# Fitting a helical minibinder to a surface of loops

How can a helical protein grip a site made mostly of loops, where positive, negative and oily side chains lie close together? Covering nonpolar groups is usually favorable, but polar groups that lose their water need new partners. Here a 91-residue minibinder faces that problem on an L,D-TPase catalytic domain-containing protein from Verrucomicrobiota. All structures and binding outcomes are a computer model's predictions, not measurements.

Target sequence: MQTSRTNIHISIRDQRLTLKDGEAPIRSYLVSTSRFGVGTEEGSMKTPTGRFRVAKKIGEGLPSDTVFQSRAPLQPGDPLPPTEDLVMSRILWLDGLDEHNANTRDRFIYIHGTKHEDKIGIPDSHGCVRMRNTDVVELFALVDEGVPVIIEE

Starting binder: NLSELEIQHFTLDQFEKYAKDKGIKDFLSLTVKEMKKLGKEFKKAFLNSKETAGFSDDQKKIVEKMIAAFVKSLAKEIQKKAEEDAKKKNQ

Modelled complex:
Amino acid sequence: MQTSRTNIHISIRDQRLTLKDGEAPIRSYLVSTSRFGVGTEEGSMKTPTGRFRVAKKIGEGLPSDTVFQSRAPLQPGDPLPPTEDLVMSRILWLDGLDEHNANTRDRFIYIHGTKHEDKIGIPDSHGCVRMRNTDVVELFALVDEGVPVIIEE
Amino acid sequence: NLSELEIQHFTLDQFEKYAKDKGIKDFLSLTVKEMKKLGKEFKKAFLNSKETAGFSDDQKKIVEKMIAAFVKSLAKEIQKKAEEDAKKKNQ
Repeated sequence: MQTSRTNIHISIRDQRLTLKDGEAPIRSYLVSTSRFGVGTEEGSMKTPTGRFRVAKKIGEGLPSDTVFQSRAPLQPGDPLPPTEDLVMSRILWLDGLDEHNANTRDRFIYIHGTKHEDKIGIPDSHGCVRMRNTDVVELFALVDEGVPVIIEE
Repeated sequence: NLSELEIQHFTLDQFEKYAKDKGIKDFLSLTVKEMKKLGKEFKKAFLNSKETAGFSDDQKKIVEKMIAAFVKSLAKEIQKKAEEDAKKKNQ
């Protein structure tokens, strides 16, 4: 049962996402954030830092191997997007709560599943926060829209 | 039909491949001048390639904006690293 104390902490240094109840850790997951480091500039491909909320959850009830294009699930037989950075499984779309990261939603910064689970634990993304597909399915089920997220170095 | 985000990621994938084919394994190993030159060369090559032949004018603008913003961001980082290295030499 979600409470008002549920929150997400992401450590860039540790490449780790911790789901918390208040200060108490509940789950810990390895992630992959941007290989270009931290920043908020449009087009920089960097992972933003500061305070956020999950503005939108996408993928409820879908198979864990679902691929999304423009936030819509692909149908069987649809061609894959021509990128190495597939958005898979679930999408938790972040919205920045600080002045310096207020553009986060418009930069399409997600917490999402990935084809490159072998790279989880190492900075390898283009700005989003990648998770293993089974991990993001679990996290998705445990949080509601509006859950606070902190990303720090 | 590719979204803006998908075009940006595809462009970055292709840029990294372009650099790797030229023997550049790390953009941050370049000087600012080299990074800017590489960006101009890649933009010309990519926009004249088969990979973008089917792109709309709007999609090509997204490619141009992404390359410009990415090069600008890396040039700043290269300059910062060069300034830090110069401080260490003057100790």

Each step makes one or more swaps in the template, the best binder so far.

## 1. E16->H

Q: Does E16->H, in helix 1, make the predicted association less stable?

A: Yes, far less stable. Binder E16 forms a salt bridge with target R35, whereas the histidine variant cannot be placed reliably on the target. Histidine is shorter and mostly neutral, so losing the charge pair is a likely cause. The template keeps E16.

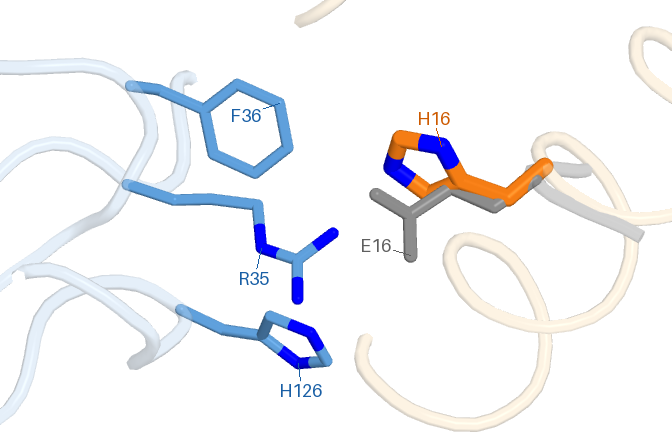
E16->H, with the old side chain gray, the new one orange, and target R35, F36 and H126 blue. Each close-up shows one of several predicted models, with close polar atoms joined by dashes; the discussion ignores those that don't recur across predictions.

## 2. E6->M and E16->R

Q: Suppose helix 1 carries E6->M and E16->R. Is a poorer binder expected?

A: Yes, a much poorer one. In the template, E6 contacts target Q69 and S70, and E16 pairs with target R35. The variant has no dependable binding geometry. Repulsion between arginines is plausible, though the methionine may contribute. Neither swap is kept.

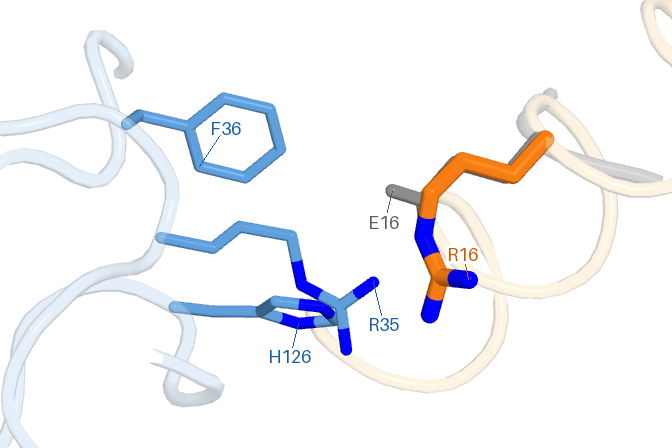
E16->R beside target R35, F36 and H126.

## 3. E77->D

Q: If E77->D, in helix 3, is the only difference from the template, does predicted binding remain the same?

A: No, it increases greatly. Both acids form a salt bridge with target K46, so the contacts alone do not explain the gain. Aspartate, one carbon shorter, may lose less freedom of motion on pairing. D77 enters the template.

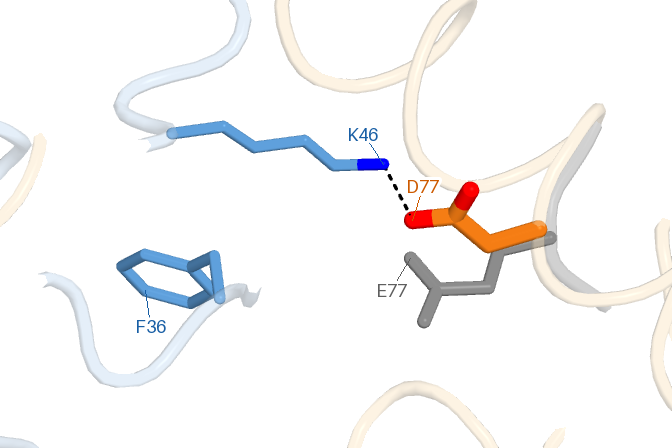
E77->D with target F36 and K46.

## 4. Q8->I and F10->D

Q: Is the binder predicted to be worse after Q8->I and F10->D in helix 1?

A: No, it is about as good. Binder Q8 only grazes target E42 and M45, while I8 rests against M45. Position 10 meets target P82 as either residue, and binder L5 gains contact with target Y110. The added packing brings no evident benefit, and the template stands.

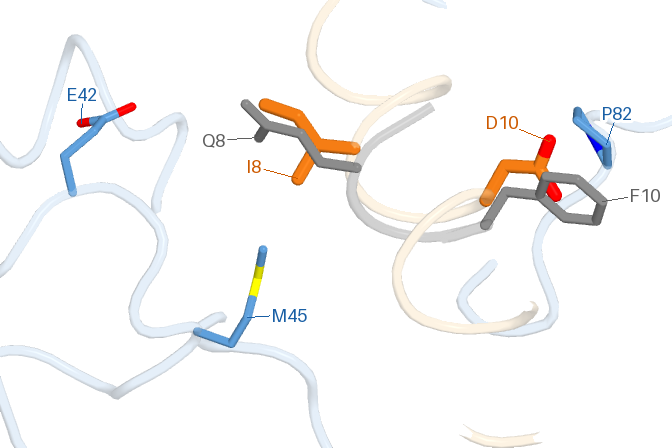
F10->D and Q8->I with target E42, M45 and P82.

## 5. A69->S and F70->W

Q: Do A69->S and F70->W, in helix 3, make the modelled complex less stable?

A: Yes, much less stable. Binder position 69 stays against target G43. Binder F70 lies against target F36 and M45, but W70 trades M45 for polar S44. The larger ring may fit this oily patch poorly, although neither swap is tested alone. Both are dropped.

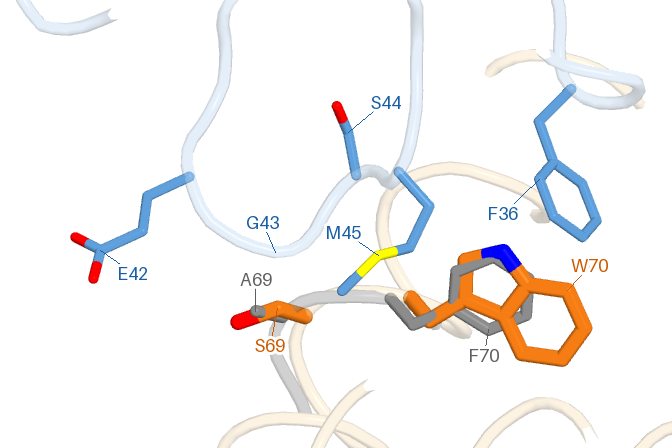
F70->W and A69->S among target F36, G43, S44 and M45.

## 6. D13->L and D77->A

Q: Suppose D13->L in helix 1 accompanies D77->A in helix 3. Is a poorer binder predicted?

A: Yes, a far poorer one. Binder D13 hydrogen-bonds to target H126 and the backbone of target E84, while binder D77 pairs with target K46. The variant finds no convincing placement, perhaps because nonpolar side chains can make none of these bonds. The two effects cannot be separated, and both aspartates stay.

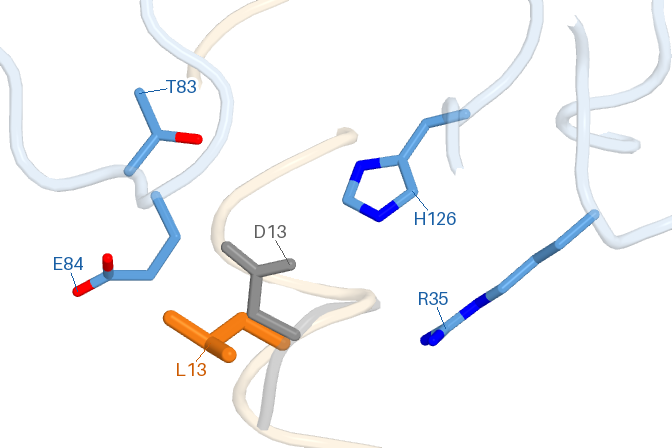
D13->L near target R35, T83, E84 and H126.

## 7. H9->Q

Q: If H9->Q, in helix 1, is the only change, does computed binding remain the same?

A: Yes, roughly. Binder H9 leans on target H126, whereas Q9 merely brushes target T83 and D85. The contact between the histidines appears dispensable here, but the template retains H9.

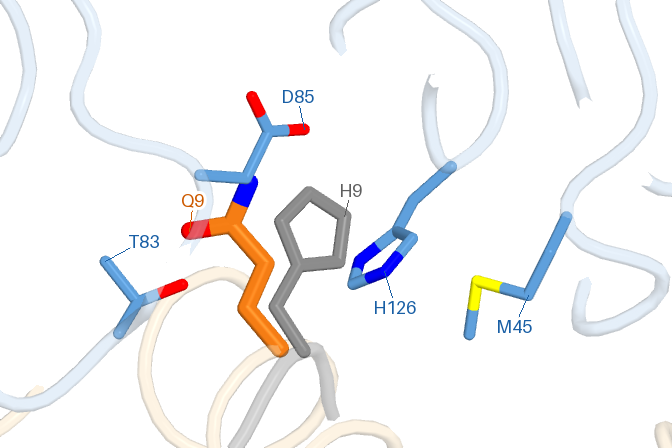
H9->Q with target M45, T83, D85 and H126.

## 8. E6->L and L12->V

Q: Is the binder expected to be worse after E6->L and L12->V in helix 1?

A: No, it is predicted to bind better. Binder position 6 leaves target Q69 for P81 and T83. The smaller V12 keeps target F36 and M45 but loses H126.

Elsewhere, binder D13 exchanges its contacts with target E84 for a salt bridge to target R35, binder M66 reaches target G43, and binder F10 loses its packing against target P82. The new charge pair may help, but neither swap can take sole credit. Both join the template.

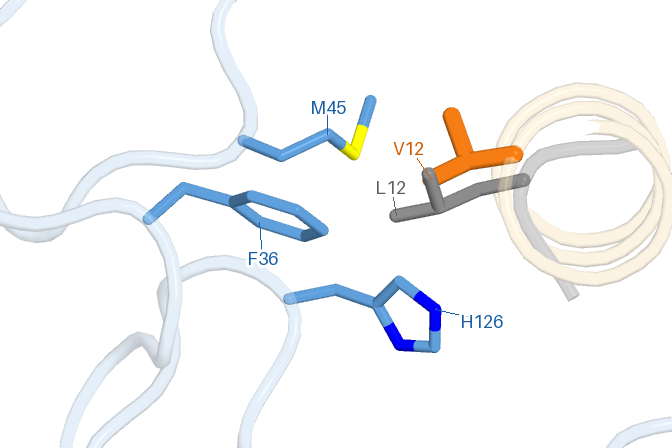
L12->V beside target F36, M45 and H126.

## 9. L6->E and M66->Q

Q: Do L6->E in helix 1 and M66->Q in helix 3 make the predicted association less stable?

A: No, it becomes more stable. The restored E6 leaves target P81 and T83 and again hydrogen-bonds to target Q69. Binder M66 touches target G43 and M45, while Q66 gives up M45 and hydrogen-bonds to the G43 backbone. An amide plausibly suits exposed loop backbone, though either new bond could matter. Both swaps are carried forward.

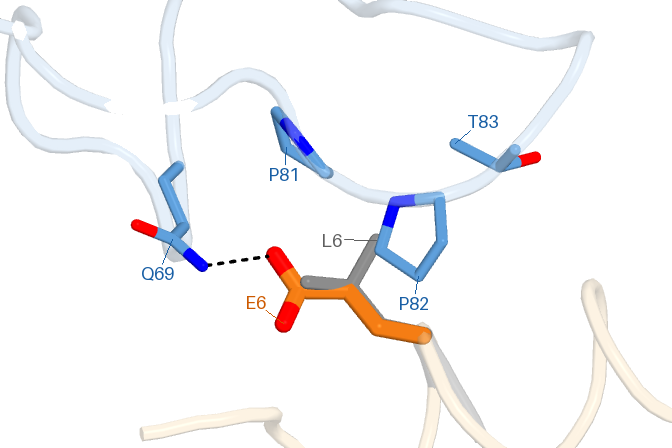
L6->E with target Q69, P81, P82 and T83.

## 10. D13->K and S73->W

Q: Suppose D13->K in helix 1 comes with S73->W in helix 3. Is the modelled binder poorer?

A: Yes, by a wide margin. Binder D13 bonds with target R35 and H126; K13 still touches H126 but puts a positive charge near the arginine. Binder W73 keeps target S44 and reaches target E41, which loses its salt bridge to binder K76. Repulsion, crowding or both may be responsible. The template is unchanged.

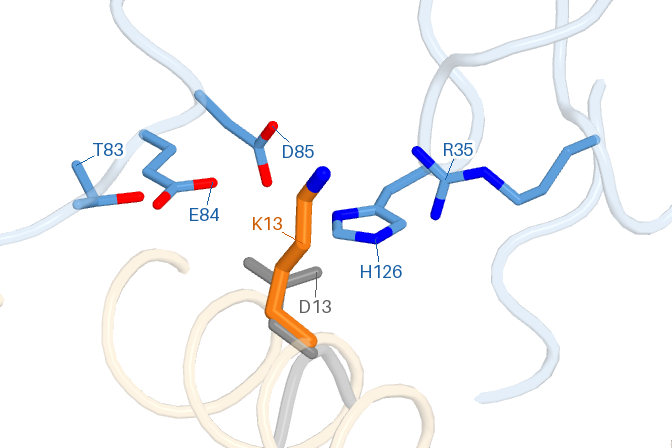
D13->K near target R35, E84, D85 and H126.

## 11. E6->D and A82->V

Q: If E6->D in helix 1 and A82->V in helix 3 are the only differences, does predicted binding remain the same?

A: Yes, approximately. The shorter D6 loses the hydrogen bond to target Q69, while position 82 has no lasting target contact as either residue. The backbone of binder N1 now bonds to target Q69, and binder V12 meets target H126, possibly compensating. Neither swap is adopted.

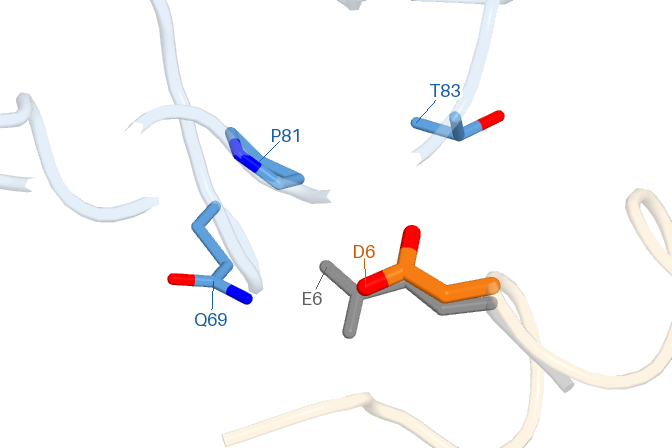
E6->D with target Q69, P81 and T83.

## 12. E4->K

Q: Is the binder predicted to be worse than the template after E4->K in helix 1?

A: No, it fares about the same. Neither side chain holds a steady contact with the target, which probably explains why reversing the charge matters so little. E4 stays.

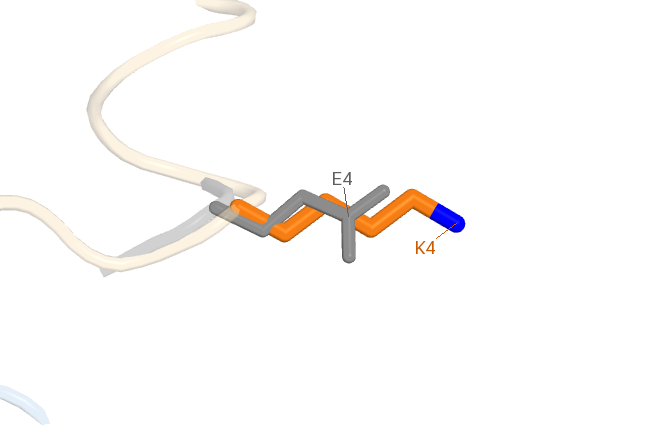
E4->K, with no target residue near enough to draw.

## 13. E6->M and S73->Y

Q: Do E6->M in helix 1 and S73->Y in helix 3 make the computed association less stable?

A: Yes, it becomes less stable. Binder M6 lies along target Q69, P81 and P82 but lacks glutamate's hydrogen bond. Binder Y73 adds target E41 to its S44 contact, and binder K76 loses its salt bridge to E41. This echo of step 10 suggests that a large ring displaces the lysine, though neither step isolates it. Both swaps are discarded.

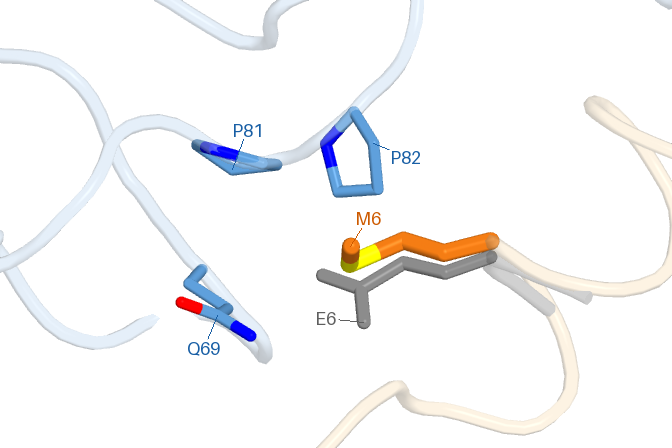
E6->M beside target Q69, P81 and P82.

## 14. E6->D

Q: Suppose helix 1 carries E6->D alone. Is a poorer binder expected?

A: No, one about as good as before. This time D6 preserves the hydrogen bond to target Q69, and binder N1 and V12 gain the same contacts as in step 11. Either acid seems acceptable, and the template keeps E6.

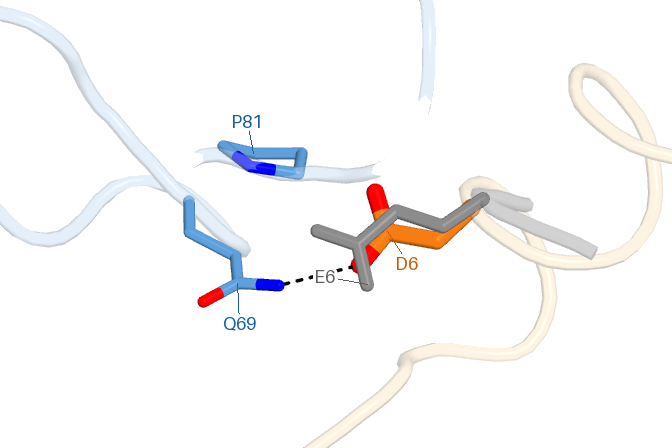
E6->D with target Q69 and P81.

## 15. S3->G and E4->K

Q: If S3->G in the opening loop and E4->K in helix 1 are the only differences, does modelled binding remain the same?

A: Yes, more or less. Position 3 skims target S70 either way. Unlike E4, binder K4 now pairs with target E42 and touches target F108.

Binder N1 and L5 gain target Q69 and Y110 respectively, binder E6 moves its hydrogen bond from target Q69 to the S70 backbone, and binder K76 loses packing against target E41. These shifts yield no clear advantage, so the template stands.

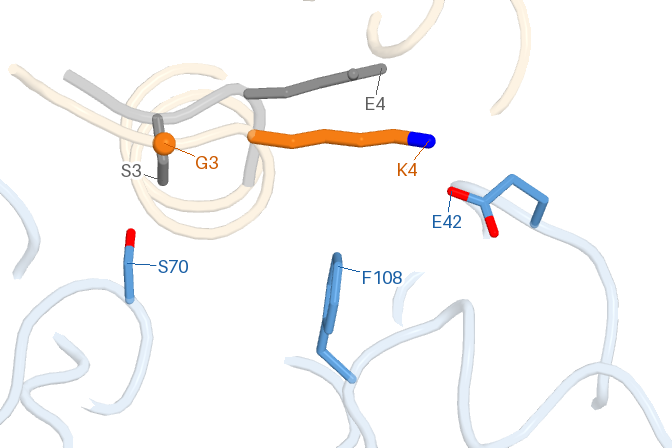
E4->K and S3->G with target E42, S70 and F108.

## 16. F10->W and A69->L

Q: Is predicted binding worse after F10->W in helix 1 and A69->L in helix 3?

A: No, it is about the same. Either ring at position 10 hardly reaches target P82. Binder L69 keeps target G43 and adds target E42, which also gains a salt bridge with binder K65. Both positions seem to have spare room, but neither swap is kept.

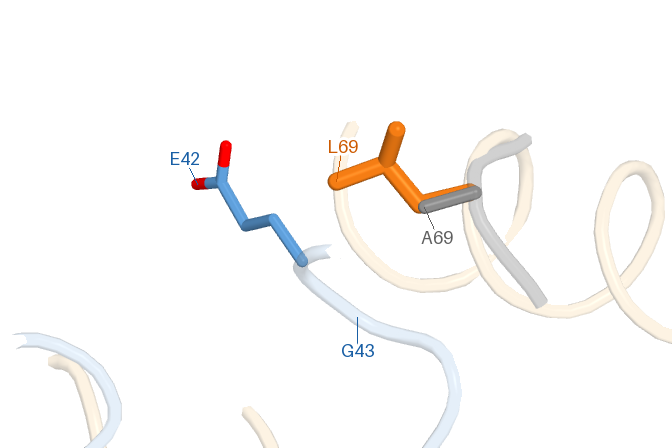
A69->L beside target E42 and G43.

## What this target wants from a binder

The best design comes from step 9 and is predicted to bind far better than the start. It carries L12->V, M66->Q and E77->D.

Final binder: NLSELEIQHFTVDQFEKYAKDKGIKDFLSLTVKEMKKLGKEFKKAFLNSKETAGFSDDQKKIVEKQIAAFVKSLAKDIQKKAEEDAKKKNQ

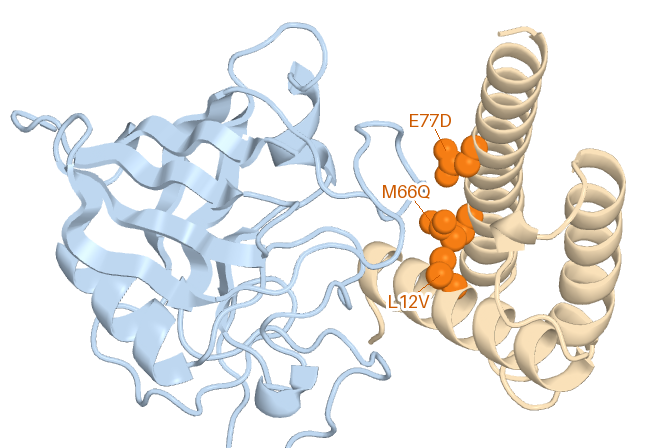
The whole final complex, with the target pale blue, the binder pale orange and side chains that differ from the start as orange spheres.

The predictions favor a compact nonpolar center supported by matched charges. Binder V12 and F70 cover target F36 and M45. Binder acids D13 and E16 pair with target R35, binder K76 pairs with target E41, and binder D77 pairs with target K46. The clearest evidence, from single swaps, favors glutamate over histidine at 16 and aspartate over glutamate at 77.

Along the target's loops, the favored design uses an amide at binder position 66 to bond with the backbone of target G43, a small serine at 73 against target S44, and an acid at 6 near target Q69. Binder positions 3, 4, 8, 9, 10 and 82 tolerate the swaps tried, as 69 tolerates leucine, but extra contacts there bring no clear predicted gain.

The predictions argue against removing the acids at binder positions 13, 16 and 77, placing positive charge beside target R35, enlarging binder F70 to tryptophan, or putting a bulky ring at 73. Apart from the loss of E16, these cautions rest on paired swaps and are less certain.